Mutating an antibody Fv against a Streptomyces DUF6082 protein

The surface this antibody covers is largely helical, with acidic and basic side chains interspersed among uncharged ones. It belongs to a DUF6082 family protein from Streptomyces, of which this sequence may be a single domain. All structures and effects on binding are computed estimates, untested by experiment.

Target: MKTSHALVTLAAIGVARLVQAERQGRRALVLQATRMHQTFCKDTATVPELREAWTAEDVPAEEYAKFVHANRSLAFLSAEFWVGLLTPRTLRVQARAVMELPVLRTYWERFGSFREAEAEGRTDRRFNEILDTEHRLATDKAA

Starting Fv: VH: EVQLQESGPSLVKPSQTLSLTCSVTGDFDEDTFWSWIRKFPGNKLEYMGYIYKEDITNYHPSLKSRISITRDTSKNQYYLQLNSVTTEDTATYYCASEQDGVWGAGTTVTVSS VL: DIVLTQSPATLSVTPGDSVSLSCRASQSVYHRLHWYQQKSHESPRLLIKYAFILLSGIPSRFSGSGSGTDFTLSINSVETEDFGMYFCQQDFRNPDTFGGGTKLEIK

The two are predicted to dock like this:
Amino acid sequence: MKTSHALVTLAAIGVARLVQAERQGRRALVLQATRMHQTFCKDTATVPELREAWTAEDVPAEEYAKFVHANRSLAFLSAEFWVGLLTPRTLRVQARAVMELPVLRTYWERFGSFREAEAEGRTDRRFNEILDTEHRLATDKAA
Amino acid sequence: EVQLQESGPSLVKPSQTLSLTCSVTGDFDEDTFWSWIRKFPGNKLEYMGYIYKEDITNYHPSLKSRISITRDTSKNQYYLQLNSVTTEDTATYYCASEQDGVWGAGTTVTVSS
Amino acid sequence: DIVLTQSPATLSVTPGDSVSLSCRASQSVYHRLHWYQQKSHESPRLLIKYAFILLSGIPSRFSGSGSGTDFTLSINSVETEDFGMYFCQQDFRNPDTFGGGTKLEIK
């Protein structure tokens, strides 16, 4: 009677396992790419020759290094959130702390739109929404 | 699909307190800003303020001394109180969920003797 | 307060035309400029967030551009359902402010 239902069910379970394995592989790649990016940002901010080479003409090297570190900090939070190490609640706590720092507020104001443009899928958009919400709350509190 | 509905008096006397209620139904995001906006005759919009979770509020500086935005989460209702109204407070009042991008239909309030 | 100046005040077009609406801020609001549509007898609806992010469910003929002080809402091939009021809003500095609006009407 229901051999075809059993076969369809087994096939759906098989597809679900393949999707899960691909997701876990992507999480590992995201963390590896993030580690490489963290090293790049550290080197660019702390090695004088690299800092000078990568600094935009209209930005002092010291200010550029601060923005590179701000970018590094948010990229780490983004990776943690994307892979599931942070929940929306715990990300909100971290984002609130980050936005108490003027350099991070300034970074988000100037460069947050690039993260909005890069956003892929619901998780990236949720991350950006939380950061933007905490930025607004911090700036409104200071006013 | 979130839906917002404003309710309250359509006529308020000068020097009294204007009180409006925003009732929310549907599946909404608890992490949104619940705000009040008013539209004056002549189509000028004014952002009045918001309430966010943990009862965090922020108000338009010119209204700060006489505005209060509060909530009752058990009823899914948000409230506007505007004290000491004058005829210049005559407007259509809207509530909105900013993260959902949804406004209520608005309620017109006239301040007149 | 940050003043948002929209132009033109009224824009008369034939369906199928492409149009651009301007919003200019009195000081930089970076990317924190949002676009709303209000059709006759309807509530305002958010179209574009952060200058260029099109909200889900909004037709792709709408697009936004700009940053800082100069912003543009573009509609490629206006449809009859697009007529109504358009206004911009900034939330960079308290108080949040709105532009005076542009009325898009049929020619």
């Amino acid at each position: 009677m229901k051999t075809s239902h059993a076969l369809v069910t087994l096939a759906a379970i098989g597809v679900a396992r393949l999707v899960q394995a691909e997701r876990q592989g992507r999480r590992a790649l995201v963390l590896q790419a993030t580690r490489m990016h963290q090293t790049f940002c550290k080197d660019t901010a702390t090695v004088p020759e690299l800092r000078e080479a990568w600094t935009a003409e209209d930005v002092p090297a010291e200010e550029y290094a601060k923005f590179v570190h701000a970018n590094r900090s948010l990229a780490f939070l983004s990776a943690e959130f994307w892979v599931g190490l942070l929940t929306p609640r715990t990300l909100r706590v971290q984002a609130r702390a980050v936005m108490e720092l003027p350099v991070l507020r300034t970074y988000w104001e100037r460069f947050g739109s690039f993260r909005e443009a890069e956003a892929e899928g619901r998780t990236d958009r949720r991350f950006n929404e939380i950061l933007d919400t905490e930025h607004r709350l911090a700036t409104d509190k200071a006013a | 699909e979130v839906q917002l509905q404003e309710s309250g008096p359509s006529l308020v006397k000068p020097s009294q307190t204007l009180s409006l209620t925003c009732s929310v139904t549907g599946d909404f995001d608890e992490d949104t800003f619940w705000s009040w906006i008013r539209k004056f005759p002549g189509n000028k919009l004014e952002y009045m303020g918001y309430i966010y979770k943990e009862d965090i509020t922020n108000y338009h500086p010119s209204l700060k001394s006489r505005i209060s935005i509060t909530r009752d989460t058990s009823k899914n209702q948000y409230y506007l109180q505007l004290n000491s109204v004058t005829t210049e407070d005559t407007a259509t009042y809207y509530c909105a969920s900013e993260q959902d991008g949804v406004w209520g239909a608005g309620t017109t309030v006239t301040v007149s003797s | 307060d940050i003043v948002l100046t929209q132009s033109p005040a009224t824009l008369s077009v034939t369906p199928g035309d492409s149009v651009s609406l301007s919003c200019r801020a009195s000081q930089s609001v970076y990317h924190r400029l949002h676009w709303y549509q209000q059709k006759s007898h309807e509530s305002p609806r958010l179209l574009i967030k952060y200058a260029f992010i099109l909200l889900s469910g909004i037709p792709s003929r709408f697009s936004g551009s700009g940053s800082g002080t100069d912003f543009t809402l573009s509609i490629n091939s206006v449809e009859t359902e697009d007529f109504g009021m358009y206004f911009c809003q900034q939330d960079f500095r308290n108080p949040d402010t709105f532009g005076g609006g542009t009325k898009l009407e049929i020619k």

Numbering is sequential along each chain, and residues without a chain label are the target's. Each mutant is compared with the parent, the best design up to that point.

We begin in CDR-H2 with heavy-chain Y50→H and Y52→E. Heavy-chain Y50 rests against target R136, L137 and D140, hydrogen bonding to D140, while heavy-chain Y52 covers T133 and L137. The pair is computed to be strongly unfavorable. No reliable binding arrangement emerges, perhaps because nonpolar L137 loses both tyrosines.

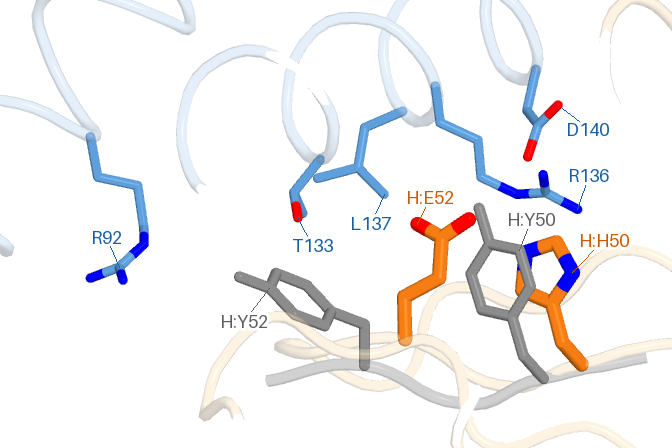
Heavy-chain Y50→H and Y52→E near target T133, R136, L137 and D140, with old side chains gray, new ones orange and target residues blue. Throughout, dashed lines are the polar contacts of just the one model drawn; the text goes by what most predictions agree on, which may be fewer bonds.

The second mutant combines heavy-chain D29→Y, I56→V and N58→G with light-chain F92→E. Respectively, the old residues lie near target E129, graze R96 and L137, touch D140, and lean on E109. It is far inferior by the score. Its placement is uncertain, though a new glutamate beside E109 could plausibly be repelled.

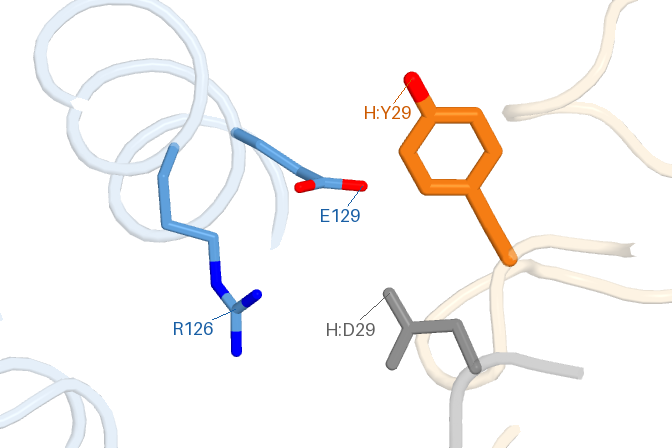
Heavy-chain D29→Y with target R126 and E129.

Next come heavy-chain F33→E, Y50→F, E54→W and I56→L. The CDR-H1 phenylalanine covers target T133, R136 and L137, the tyrosine hydrogen bonds to D140, the glutamate pairs with R96, and the isoleucine is peripheral. These mutations are expected to reduce affinity greatly. The model cannot seat the antibody reliably; a charge replacing the ring beside L137 is one possible cause.

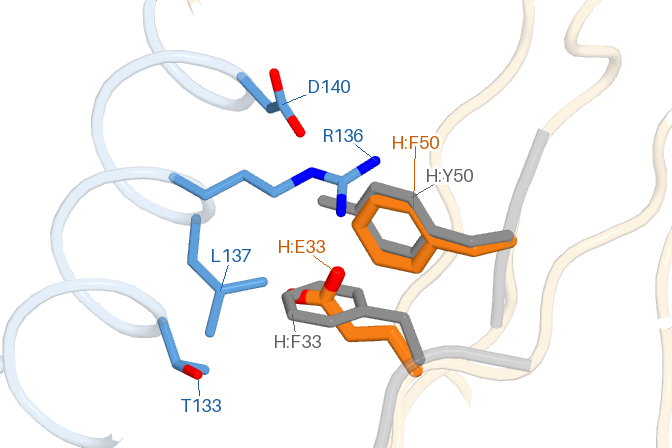
Heavy-chain F33→E and Y50→F, overlaid on the parent's pose, with target T133, R136, L137 and D140.

Heavy-chain E54→D shortens the salt-bridge partner of target R96, and light-chain H31→N replaces a CDR-L1 residue lying against S113. The mutant is about level with the parent by the score, so the parent stays. The asparagine still meets S113, but the aspartate finds no consistent partner, suggesting that the R96 bridge is dispensable.

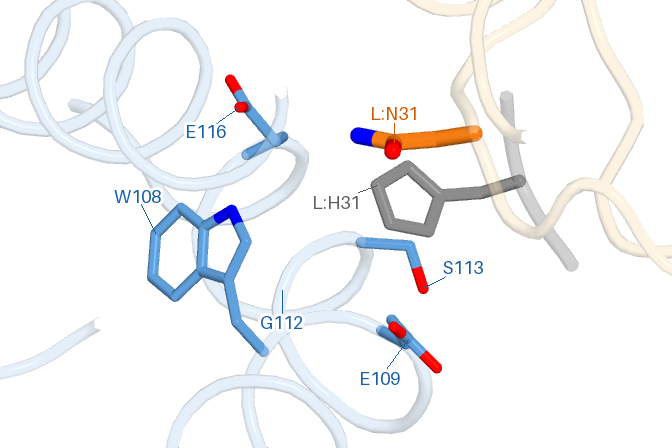
Light-chain H31→N with target S113 and its neighbors E109, G112 and E116.

Another mutant joins heavy-chain Y52→H and N58→F to light-chain R32→Y and D91→E. The heavy-chain residues touch target T133 and L137, and D140, respectively. Light-chain R32 forms a salt bridge with D132, while light-chain D91 has no regular contact. The combination is computed to be very unfavorable. No dependable complex results, leaving the loss of D132's charged partner as one suspect among several.

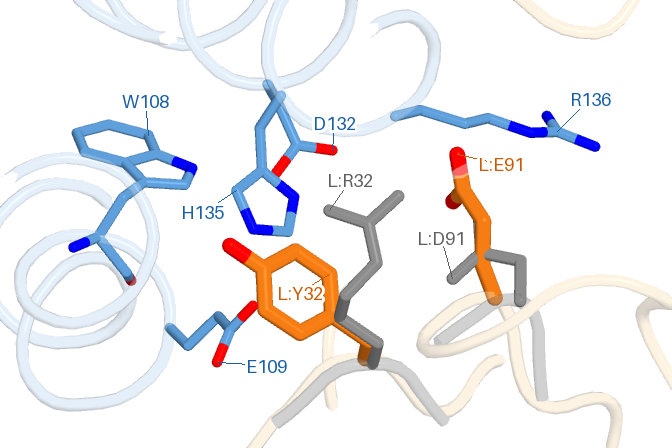
Light-chain R32→Y and D91→E, overlaid on the parent's pose, with target D132, H135 and R136.

Heavy-chain F33→L removes the ring over target T133, R136 and L137, and light-chain Y30→R removes the ring against R110. Together they are expected to reduce affinity. The leucine reaches only R136, and the arginine moves to S113. Light-chain K49 gains a bridge to E129, but light-chain F52 and I53 lose S113 and E116, so a shifted, poorer fit may be responsible.

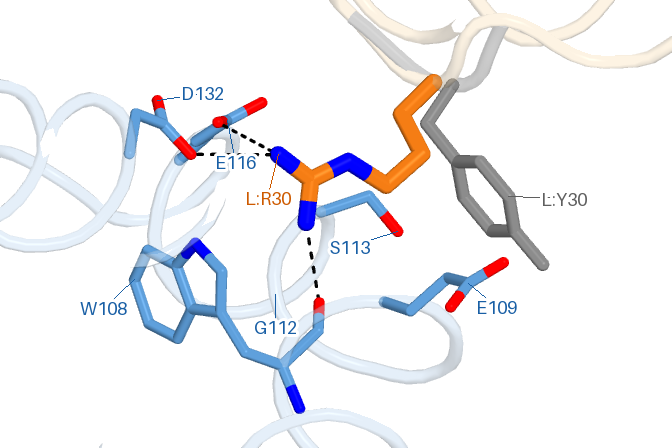
Light-chain Y30→R, with the parent overlaid on the new pose, near target E109, S113 and E116.

Heavy-chain Y50→E and Y52→W revisit the tyrosines spanning target T133, R136, L137 and D140. By the score, this mutant is greatly inferior. Its binding geometry is unresolved, but the glutamate would face acidic D140, and tryptophan may fit poorly next door.

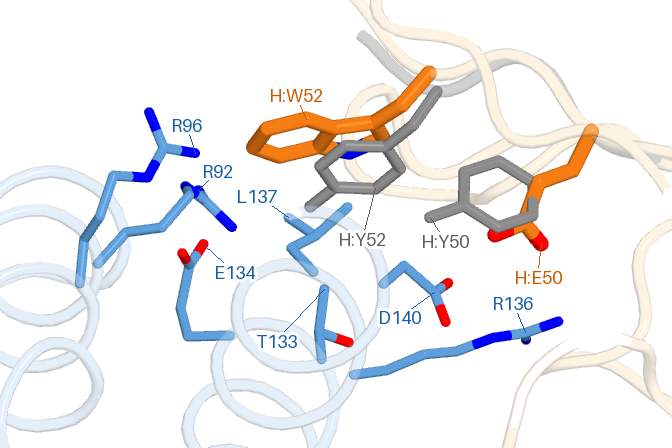
Heavy-chain Y50→E and Y52→W, overlaid on the parent's pose, with target T133, R136, L137 and D140.

Heavy-chain D31→Y replaces a CDR-H1 aspartate that bridges to target R92 and R126. With it comes light-chain F92→L, in CDR-L3 against E109. The pair is expected to enhance affinity and becomes the parent. The tyrosine lies against R92, and the leucine keeps the E109 contact. Two like-charge approaches also disappear, heavy-chain D29 to target E129 and heavy-chain K53 to target R92. Packing and reduced repulsion may outweigh the lost bridges, though neither mutation can be credited separately.

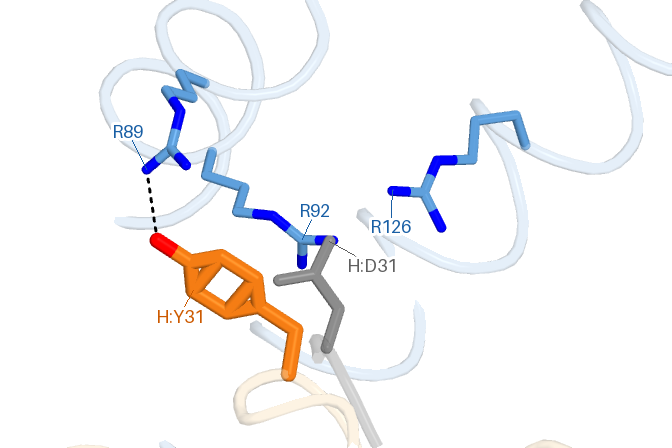
Heavy-chain D31→Y with target R89, R92 and R126.

On this parent, heavy-chain Y31→P and Y50→R accompany light-chain L92→S and N94→H. The old residues respectively contact target R92, meet R136 and D140, touch E109, and brush D140. The result is computed to be unfavorable. The serine hydrogen bonds to E109 and the histidine still only brushes D140, while the proline lets go of R92. The arginine bridges to D140 but sits near positive R136, which loses its hydrogen bond from heavy-chain Y47. Disturbance around R136 may cost more than the new bonds return.

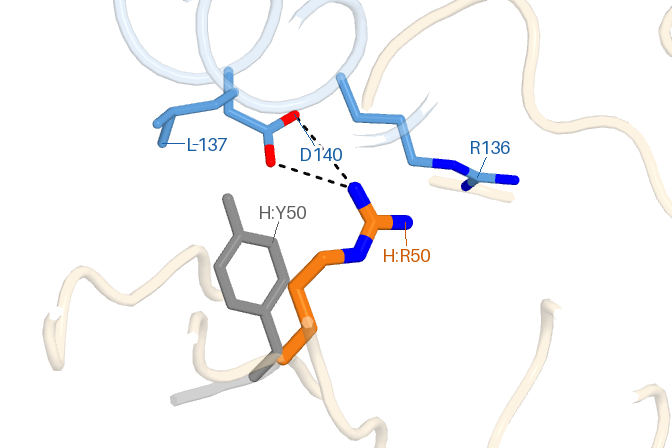
Heavy-chain Y50→R with target R136, L137 and D140.

Heavy-chain N58→D alters a neighbor of target D140. Its companion, light-chain Y50→F, alters a CDR-L2 tyrosine that lies against S113 and E116 and hydrogen bonds to D132. This mutant is inferior by the score. The phenylalanine keeps the packing without the hydrogen bond, and the aspartate brings negative charge up to D140. Either could explain the decline.

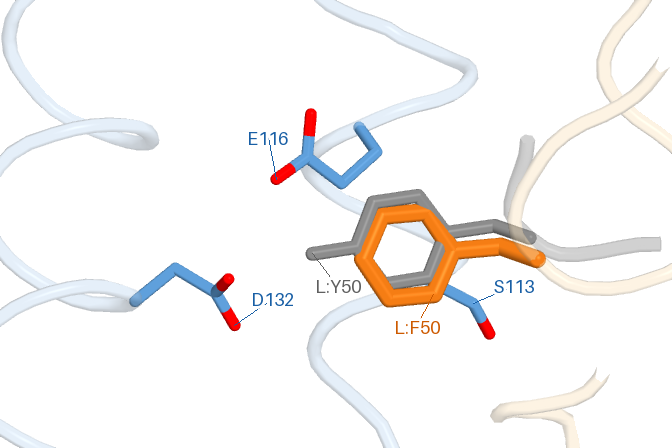
Light-chain Y50→F with target S113, E116 and D132.

Heavy-chain Y50→F takes away the hydroxyl that bonds to target D140, while light-chain Y30→H changes the ring against E109 and R110. Affinity is expected to fall. The histidine keeps both contacts and adds a hydrogen bond to the E109 backbone, and light-chain H31 trades its bond to S113 for one to D132. The phenylalanine touches R136 and L137 but leaves D140, a likely cost, although the light-chain rearrangement could contribute.

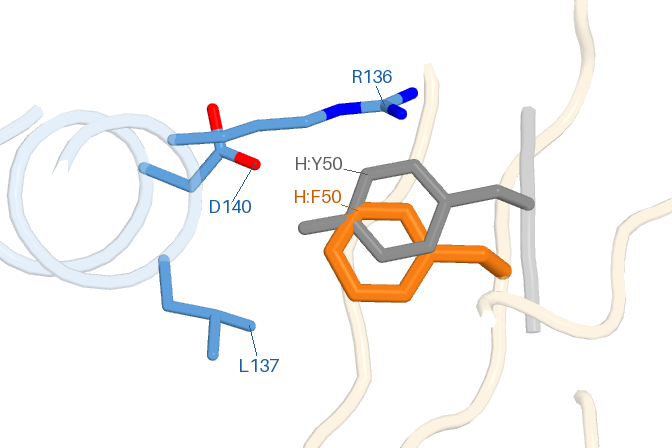
Heavy-chain Y50→F with target R136, L137 and D140.

Heavy-chain Q99→T changes a CDR-H3 residue that touches target E129 and hydrogen bonds to T133. It is paired with light-chain D96→I, which removes a salt bridge to R136. The effect is computed to be roughly neutral, and the parent is retained. The threonine keeps only E129, and the isoleucine just grazes R136. Both polar bonds seem expendable, perhaps because heavy-chain E98 also offers R136 a countercharge.

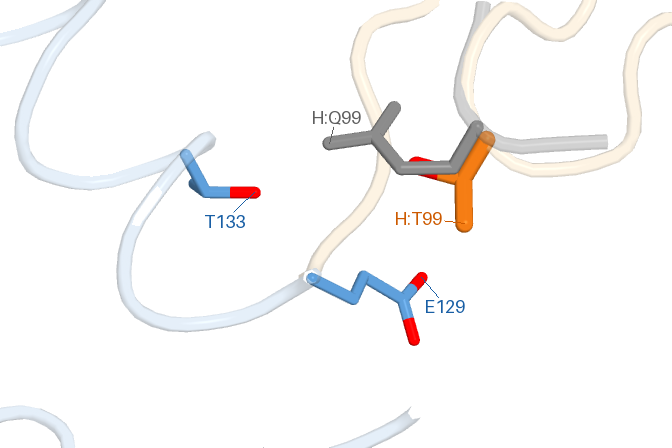
Heavy-chain Q99→T with target E129 and T133.

Heavy-chain Q99→T and light-chain D96→I then return alongside heavy-chain F33→I and light-chain N94→S. The phenylalanine covers target T133, R136 and L137, and the asparagine skims D140. This mutant is superior by the score, and all four mutations carry forward. Heavy-chain I33 holds both T133 and R136, where leucine held only R136, and heavy-chain T99 stays against E129. Light-chain S94 hydrogen bonds to D140, and light-chain I96 settles against R136. Heavy-chain Y50 also regains L137, and light-chain R93 reaches T139. Since the returning pair was neutral by itself, the gain probably depends on one or both additions, perhaps through a closer fit along this helix.

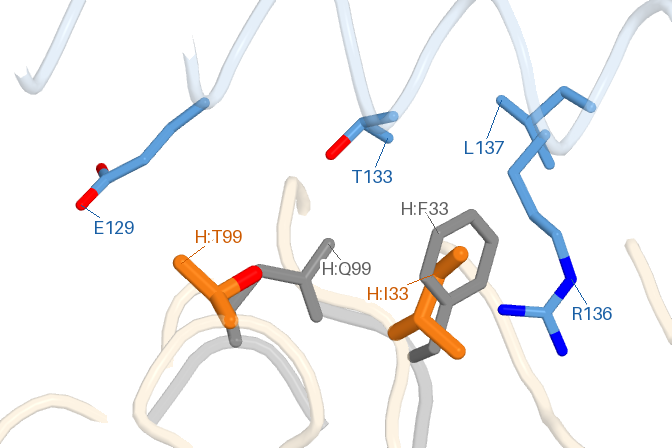
Heavy-chain F33→I and Q99→T with target E129, T133, R136 and L137.

Heavy-chain Y52→D and N58→R are combined with light-chain Y50→R and R93→Y. The heavy-chain residues meet target T133, L137 and D140. The light-chain tyrosine contacts S113, E116 and D132, and the arginine bridges to E109 and touches T139. A large reduction in affinity is expected. The model gives no trustworthy orientation, possibly because two well-seated rings become charges while a salt bridge is removed.

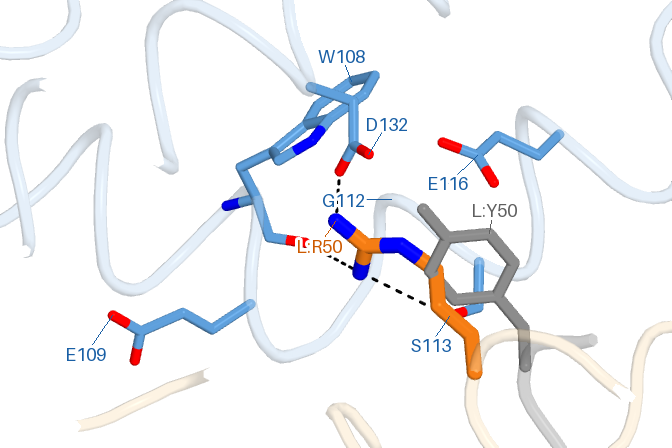
Light-chain Y50→R with target S113, E116 and D132.

The best design overall carries heavy-chain D31→Y, F33→I and Q99→T with light-chain F92→L, N94→S and D96→I. It is far superior to the starting Fv by the score, although its modeled interface is only moderately certain.

Final Fv: VH: EVQLQESGPSLVKPSQTLSLTCSVTGDFDEYTIWSWIRKFPGNKLEYMGYIYKEDITNYHPSLKSRISITRDTSKNQYYLQLNSVTTEDTATYYCASETDGVWGAGTTVTVSS VL: DIVLTQSPATLSVTPGDSVSLSCRASQSVYHRLHWYQQKSHESPRLLIKYAFILLSGIPSRFSGSGSGTDFTLSINSVETEDFGMYFCQQDLRSPITFGGGTKLEIK

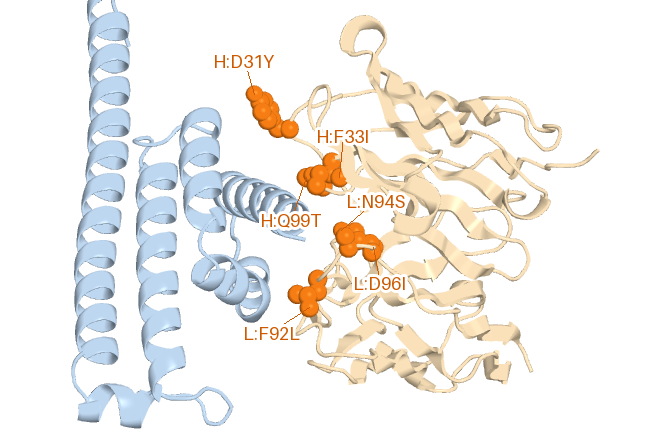
The final complex, with the target pale blue, the antibody pale orange and the mutated side chains as orange spheres.

The predictions favor a binder centered on target T133, R136, L137 and D140. Tyrosines at heavy-chain 50 and 52 cover this patch; every mutant replacing either fares worse, though none changes one alone. R136 suits polar partners at heavy-chain Y47 and E98, with isoleucines alongside at heavy-chain 33 and light-chain 96. D140 suits hydroxyls, from heavy-chain Y50 and light-chain S94.

Toward the light chain, the favored design meets target D132 with light-chain R32 and Y50, and target E109 with light-chain Y30, L92 and R93. At the other edge, an aromatic heavy-chain 31 lies against target R92. The predictions argue against placing acids beside D140 or E109, putting a positive charge next to R136, or exchanging the interface tyrosines for charged residues. Salt bridges deserve individual judgment, since several are given up here with no net loss of predicted affinity.